Client: The target is a MORN repeat protein from Actinomycetes: MDDPEADATGPDGLMYYRGELFTGEMVELYDDGTLFTLTTYVDGMEDGPSQGFYADGTPQSDGRAARNRAIGEWREWYPDGTVKQIDVYDDTGRLRARRKWDAAGTLIQDVTQ

The starting minibinder is: MKKKKLILRVLGSELSDPPYIGEPITIPKINKDGTESTIKATVLKVEFDEDDNYIETEVEEDN

Computed backbone of the complex, before any changes:
């Protein structure tokens, strides 16, 4: 029996709904009922768009997943709408680049793999 | 005490029966570390989103 090596694709969670692996969207709300997150699932795994919001409705995060793995560009913003972080993942979920800014807009991290 | 609310959007074609108000809902999931967590909730509201053929089910956690 093979023992898989640890990698960027380690164990992933599965979500069920009414006894079945969940396919659909899960919306989490702030206490006041405003949109907090929208997460897309296929067969119990995150797959598709993923978005997060501050309580005033401005974007907090945006990205996509495939089979519980982040893919492509993932972006985060400060509450004033300035960019906070951009991560770039390859199609297997490995992080290939990260840029981070502080709240004043100064680049504080810029790494590529 | 405040109870957390969630909305589950499912394509109408993915459900054999719509959920009903008052239905107890258990949403187990397997976390990345291999542990299981469970959301127990009660259906408060069921709406059909005709624009994209989704059933929207609002649930409130039982805490």
């Amino acid at each position: 029996m093979d023992d898989p090596e640890a990698d960027a694709t380690g164990p992933d969670g599965l979500m069920y709904y009414r006894g079945e692996l969940f396919t659909g969207e899960m919306v989490e709300l702030y206490d006041d009922g405003t949109l907090f997150t929208l997460t897309t699932y296929v067969d119990g795994m995150e797959d598709g768009p993923s978005q997060g919001f501050y309580a005033d409705g401005t974007p907090q995060s945006d990205g996509r997943a495939a089979r519980n793995r982040a893919i492509g560009e993932w972006r985060e913003w400060y509450p004033d709408g300035t960019v906070k972080q951009i991560d770039v993942y390859d199609d297997t979920g490995r992080l290939r680049a990260r840029r981070k800014w502080d709240a004043a807009g100064t680049l504080i991290q810029d790494v590529t793999q | 005490m405040k109870k957390k609310k969630l909305i589950l959007r499912v394509l109408g074609s993915e459900l054999s029966d719509p959920p009903y108000i008052g239905e107890p809902i258990t949403i187990p999931k397997i976390n990345k570390d291999g542990t299981e967590s469970t959301i127990k909730a009660t259906v408060l509201k069921v709406e059909f989103d005709e624009d994209d053929n989704y059933i929207e089910t609002e649930v409130e956690e039982d805490n």

Consultant: None of these binders has been made or tested, so every structure and effect on binding is a prediction.

Client: What does tyrosine in place of the binder's Leu6 do?

Consultant: It is predicted to strengthen binding. Both residues, in the first strand, rest against the target's Met26 and Glu28, and the broader ring may cover them better. The binder's Lys4 also gains a salt bridge to that glutamate. This becomes the template.

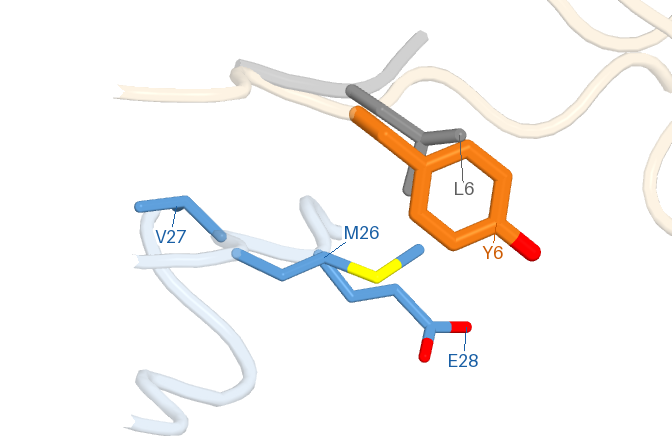
Tyrosine in place of Leu6 beside Met26, Val27 and Glu28, with the old side chain gray, the new orange and the target blue. In every panel, a dashed line is a polar contact in that particular model; the description keeps to bonds found in a majority of the models.

Client: And methionine in place of neighboring Lys5?

Consultant: That design is far less likely to bind, by the model. Lys5 makes a backbone hydrogen bond with the target's Leu29, whereas the variant has no reliable placement. Methionine could make the same bond, so the contacts leave this unexplained.

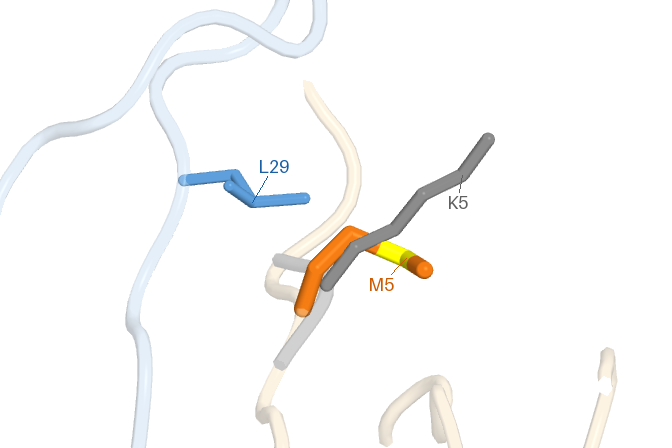
Methionine in place of Lys5, overlaid on the earlier pose near the target's Leu29.

Client: What about histidine in place of Lys29 and glutamate in place of Lys32?

Consultant: Expect a weaker binder. The lysines, in the second strand and following loop, only graze the target's Leu14 and Asp12, and neither replacement holds a contact. Losing positive charge near an acidic target may be the cost.

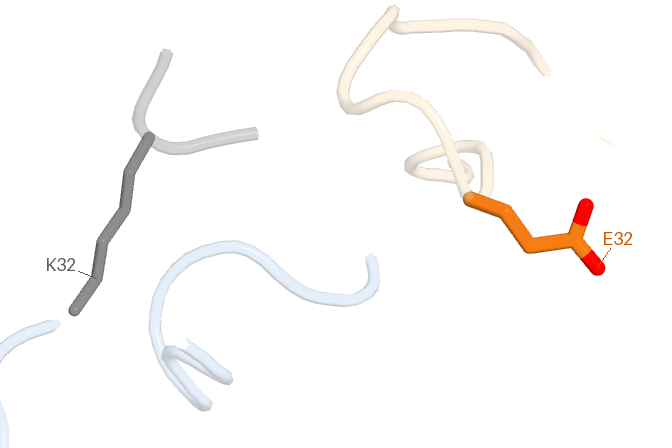
Glutamate in place of Lys32, with the old binder overlaid on the new pose and no target residue close enough to draw.

Client: Glutamine in place of Leu8, with valine in place of Lys29?

Consultant: Predicted binding weakens sharply. First-strand Leu8 nestles among the target's Tyr17, Phe22 and Met26, while Lys29 is marginal, and the variant finds no convincing pose. A polar amide probably suits that greasy patch poorly, though valine may contribute.

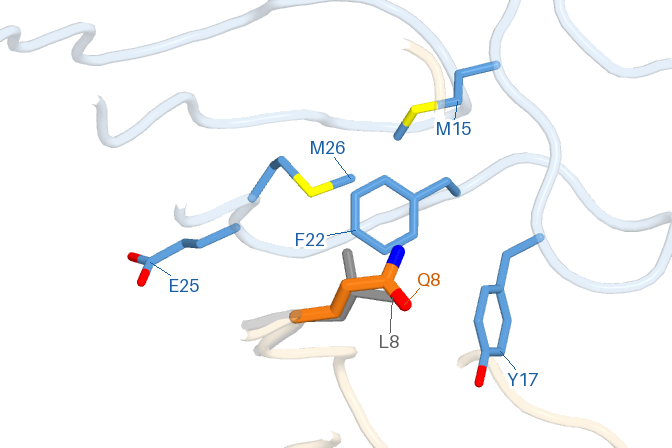
Glutamine in place of Leu8, near the target's Tyr17, Phe22 and Met26.

Client: Suppose we put alanine in place of Leu8 and valine in place of Ile30?

Consultant: This is expected to be a much weaker binder, with no dependable pose. Alanine is likely too small to fill leucine's space. But second-strand Ile30 also contributes, touching the target's Thr9 and pairing backbones with its Gly13 and Leu14, so the blame is uncertain.

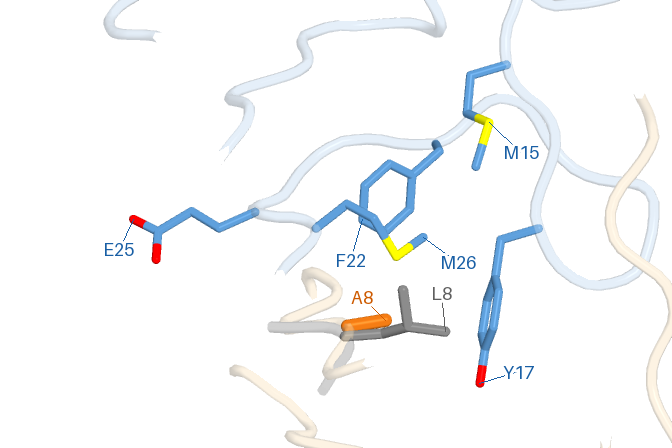
Alanine in place of Leu8, near the target's Tyr17, Phe22 and Met26.

Client: How about methionine in place of Arg9 and alanine in place of Gly34?

Consultant: By the model, binding becomes far less likely. First-strand Arg9 holds the target's Glu25 by a backbone hydrogen bond and a salt bridge, and the variant cannot be placed with confidence. Methionine lacks the charge, though replacing third-strand Gly34, which has no lasting contact, could strain the fold.

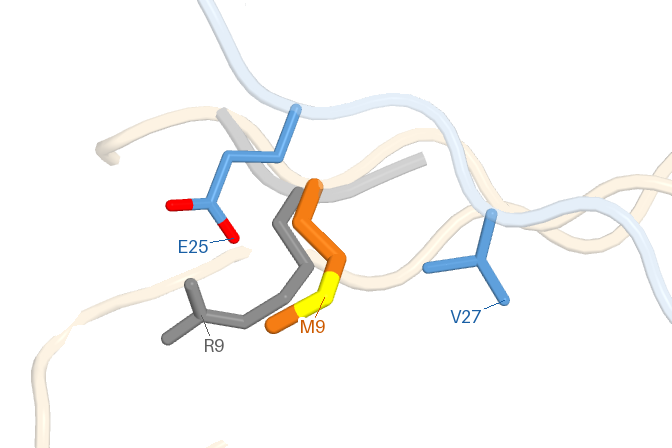
Methionine in place of Arg9, near the target's Glu25 and Val27.

Client: Proline in place of Lys3, and lysine in place of Pro28?

Consultant: Together they are predicted to strengthen binding greatly, and this becomes the template. Position 3, in a loop, gives up a faint touch on the target's Asp31. Position 28 keeps its packing and backbone bond with the target's Tyr16, and the binder's Thr26 gains a backbone bond to the target's Arg18. Removing proline may let the second strand pair more regularly, but neither replacement appears alone.

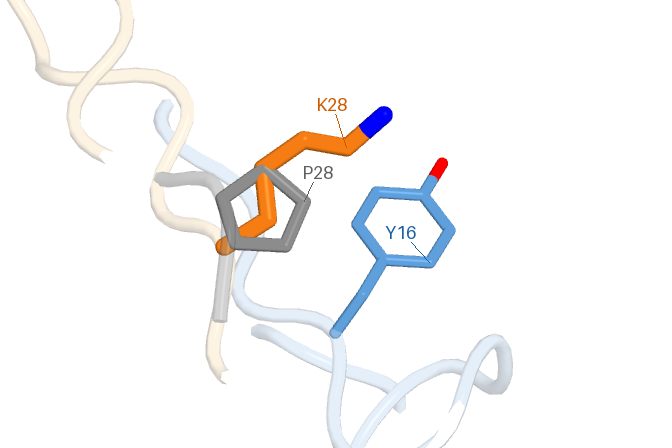
Lysine in place of Pro28, beside the target's Tyr16.

Client: What follows from glycine in place of Ile27 and valine in place of Ile30?

Consultant: The pair is predicted to weaken binding. Second-strand Ile27 lies against the target's Met15 and Met26, while glycine merely brushes its Tyr16. Valine keeps the backbone bond to the target's Leu14 but loses packing on Tyr16. Less hydrophobic contact is a plausible cause.

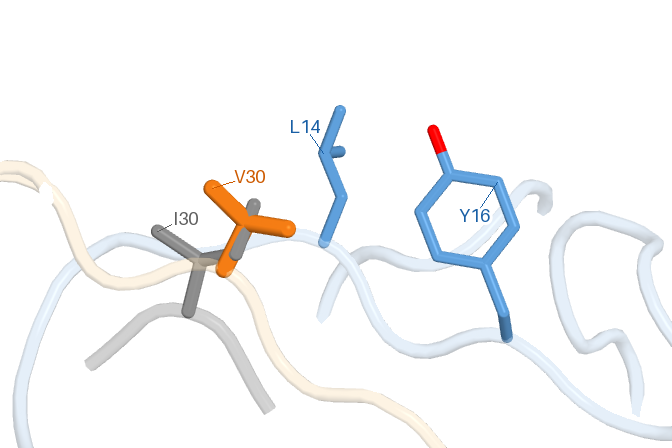
Valine in place of Ile30, near the target's Leu14 and Tyr16.

Client: Proline in place of Leu11, plus leucine in place of Lys32?

Consultant: Predicted binding is about unchanged. First-strand Leu11 has no stable contact, and proline only skims the target's Thr23 and Gly24. Leucine settles against the target's Pro11 and Asp12, apparently to little benefit. The template stays.

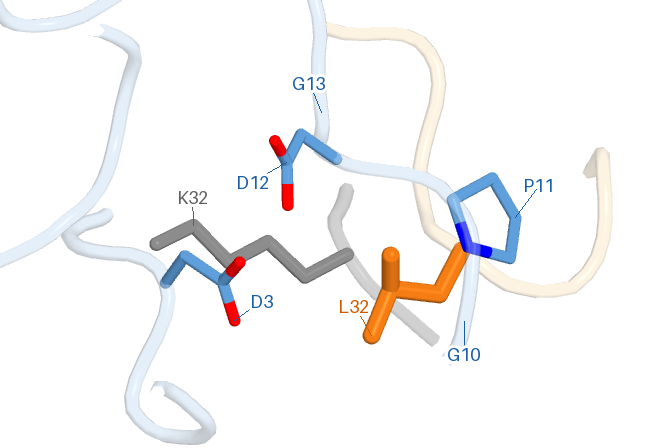
Leucine in place of Lys32 near the target's Pro11, Asp12 and Gly13, with the old binder overlaid on the new pose.

Client: And glutamine in place of Tyr6, with glutamate in place of Asp33?

Consultant: A much weaker binder is expected. Tyr6 covers the target's Met26 and Glu28, loop residue Asp33 holds nothing, and the variant has no trustworthy pose. Losing the ring seems the likelier cause.

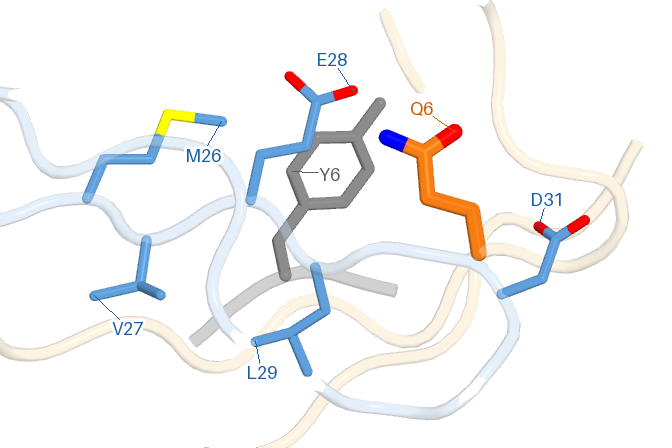
Glutamine in place of Tyr6, overlaid on the earlier pose near the target's Met26 and Glu28.

Client: What about lysine in place of Glu14 and serine in place of Asp17?

Consultant: This design is more likely to bind, by the model, and becomes the template. Both sit in the loop after the first strand. Glu14 has no settled partner, whereas lysine lies against the target's Thr23 and forms a salt bridge with its Asp43. Serine trades a salt bridge with the target's Arg18 for a hydrogen bond, keeping the backbone bond. The binder's Leu11 also pairs with Thr23 now. Better charge matching may help, but the credit belongs to the pair.

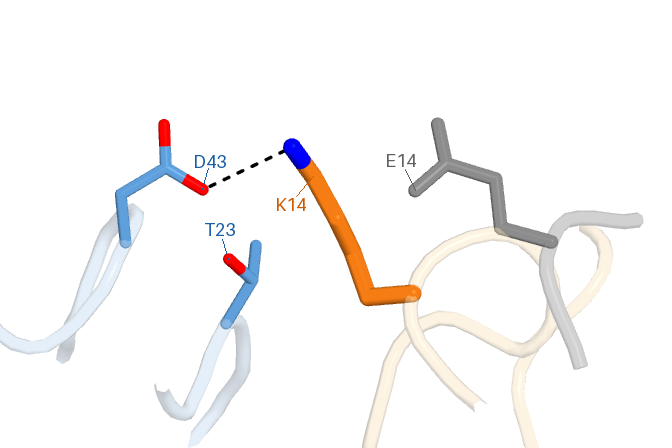
Lysine in place of Glu14 near the target's Thr23 and Asp43, with the old binder overlaid on the new pose.

Client: How does valine in place of Tyr6 fare?

Consultant: It is predicted to weaken binding. Valine still reaches the target's Met26 but no longer its Glu28. With the leucine and glutamine results, this suggests the position favors a large, flat side chain.

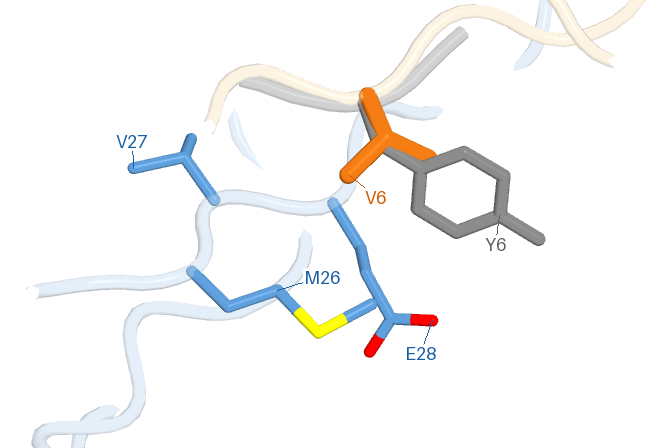
Valine in place of Tyr6, beside the target's Met26, Val27 and Glu28.

Client: Proline in place of Arg9?

Consultant: The model makes binding far less likely. The backbone bond to the target's Glu25 disappears, leaving only glancing contact there and with its Phe22. Proline has no amide hydrogen to donate, which probably interrupts the strand pairing.

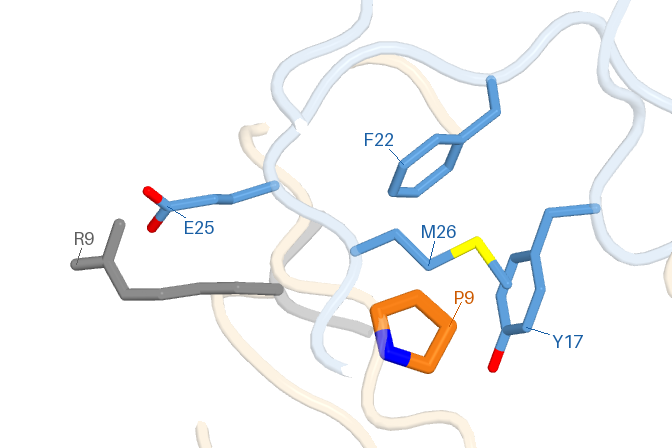
Proline in place of Arg9, near the target's Phe22 and Glu25.

Client: What does leucine in place of Lys32 do alone?

Consultant: Expect a binder of similar strength. A light touch on the target's Gly13 gives way to packing on its Asp12, while the binder's Ile30 loses its backbone bond to Gly13. These shifts may offset each other, and the template keeps lysine.

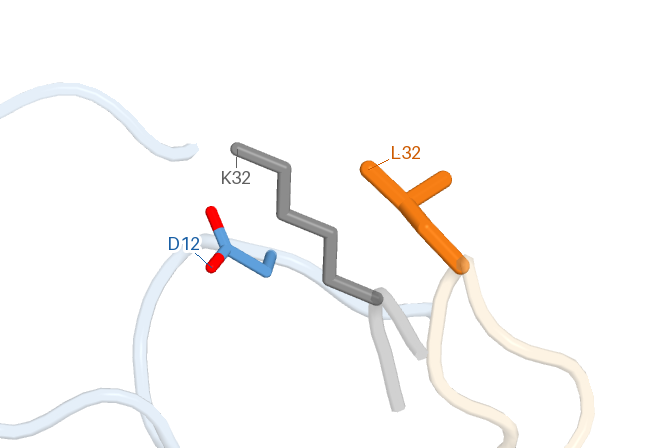
Leucine in place of Lys32 near the target's Asp12, with the old binder overlaid on the new pose.

Client: Tryptophan in place of both Thr26 and Ile27?

Consultant: That round is predicted to weaken binding greatly. Position 27 still meets the target's Met15 and Met26, but position 26 loses its backbone bond to the target's Arg18. The binder's Leu11 and Lys14 also let go of the target's Thr23. Two bulky rings may push the second strand out of position.

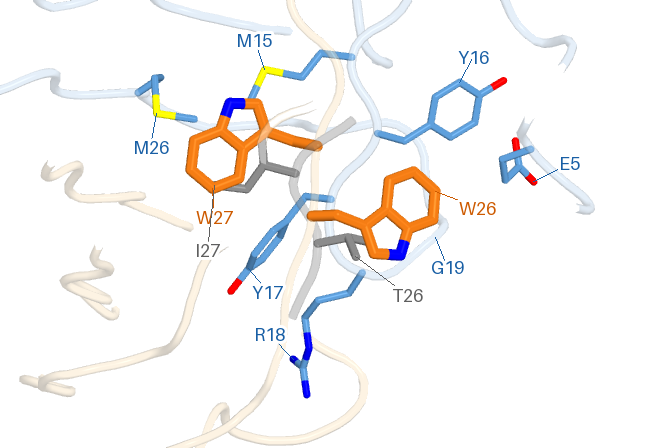
Tryptophans in place of Thr26 and Ile27, near the target's Met15, Tyr16, Tyr17, Arg18 and Met26.

Client: Valine in place of Ile30, together with leucine in place of Lys32?

Consultant: The design is about as likely to bind as the template, by the model. Valine keeps the bond to the target's Leu14 and the packing on its Tyr16, losing the Gly13 bond. Leucine again leans on the target's Asp12. The template stands.

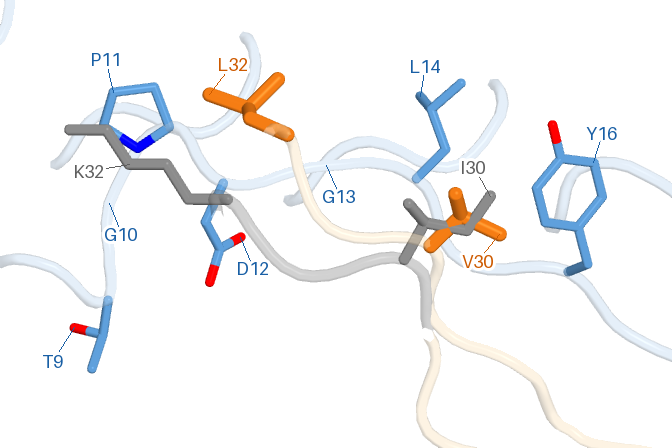
Valine in place of Ile30 and leucine in place of Lys32, near the target's Asp12, Gly13, Leu14 and Tyr16.

Client: And valine in place of Ile30 with arginine in place of Ser37?

Consultant: Predicted binding again holds level, so neither is kept. Valine behaves as before, and third-strand position 37 makes no steady contact either way. Since valine seems tolerated, the earlier losses involving it more likely came from alanine at 8 and glycine at 27.

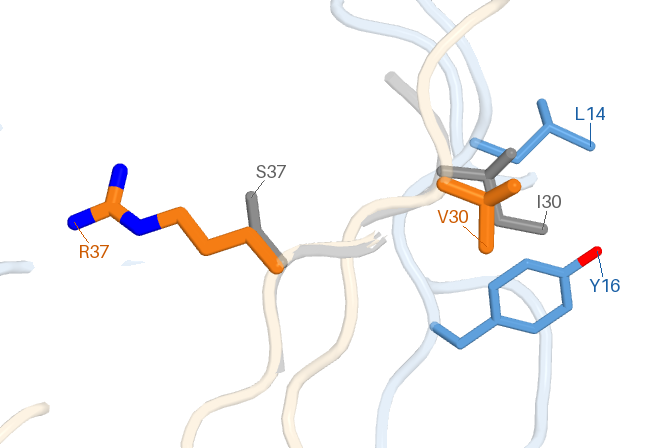
Valine in place of Ile30 and arginine in place of Ser37, with the target's Leu14 and Tyr16.

Client: Methionine in place of Pro18, with leucine in place of Lys32?

Consultant: No real change in binding is predicted, and the template remains. Either residue at loop position 18 only grazes the target's Arg18, and leucine just skirts the target's Gly10, Pro11 and Asp12. Both positions appear peripheral.

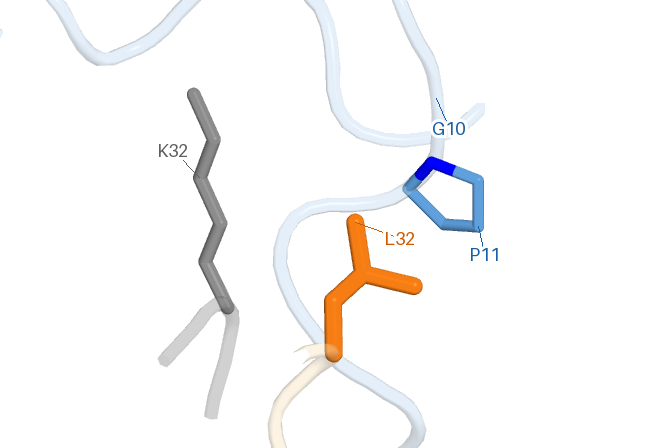
Leucine in place of Lys32 near the target's Gly10 and Pro11, with the old binder overlaid on the new pose.

Client: What about tyrosine in place of Lys5 and leucine in place of Arg9?

Consultant: This is expected to be a far weaker binder. Yet tyrosine packs against the target's Leu29, which lysine scarcely reaches, and leucine keeps the backbone bond to the target's Glu25 while adding packing. The contacts do not explain it. Every replacement tried at 5 or 9 removes a positive charge, which may matter against this acidic target.

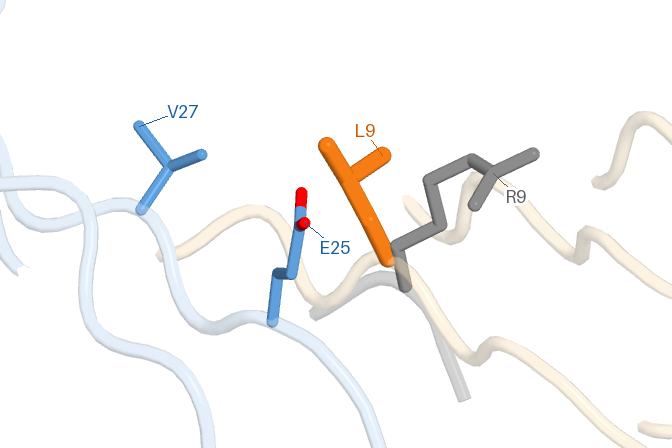
Leucine in place of Arg9, near the target's Glu25 and Val27.

Client: Which design comes out best overall?

Consultant: The template carrying Pro3, Tyr6, Lys14, Ser17 and Lys28. It is expected to be a much stronger binder than the start, with a confidently modelled interface: MKPKKYILRVLGSKLSSPPYIGEPITIKKINKDGTESTIKATVLKVEFDEDDNYIETEVEEDN

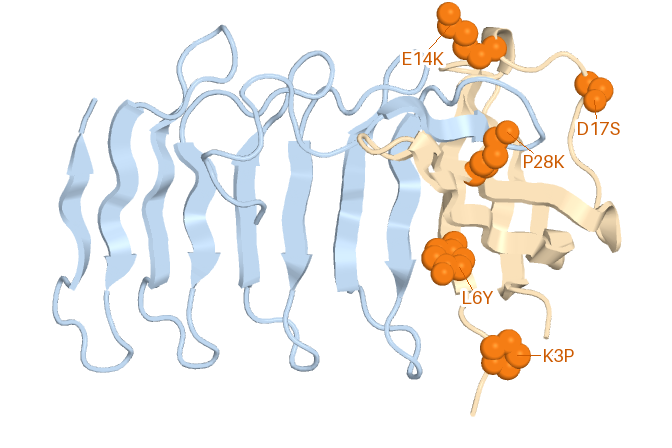
The final complex, with the target pale blue, the binder pale orange and side chains that differ from the start as orange spheres.

Client: So what does this target want from a binder?

Consultant: The predictions favor two strands pairing with its backbone: binder positions 7, 9 and 11 with the target's Val27, Glu25 and Thr23, and positions 26, 28 and 30 with its Arg18, Tyr16, Leu14 and Gly13.

For side chains, they favor tyrosine at 6 over the target's Met26 and Glu28, leucine at 8 among its Tyr17, Phe22 and Met26, and a medium hydrophobic residue at 27 against its Met15 and Met26. Lys5 and Arg9 are best retained. Lys14, facing the target's Asp43, is favored together with Ser17, as is Lys28 with Pro3. Position 30 accepts isoleucine or valine, while changes at 18, 32 and 37 offer little.

The predictions argue against proline at 9, small or polar residues at 6 and 8, glycine at 27, paired tryptophans at 26 and 27, and trading away positive charge along the first strand.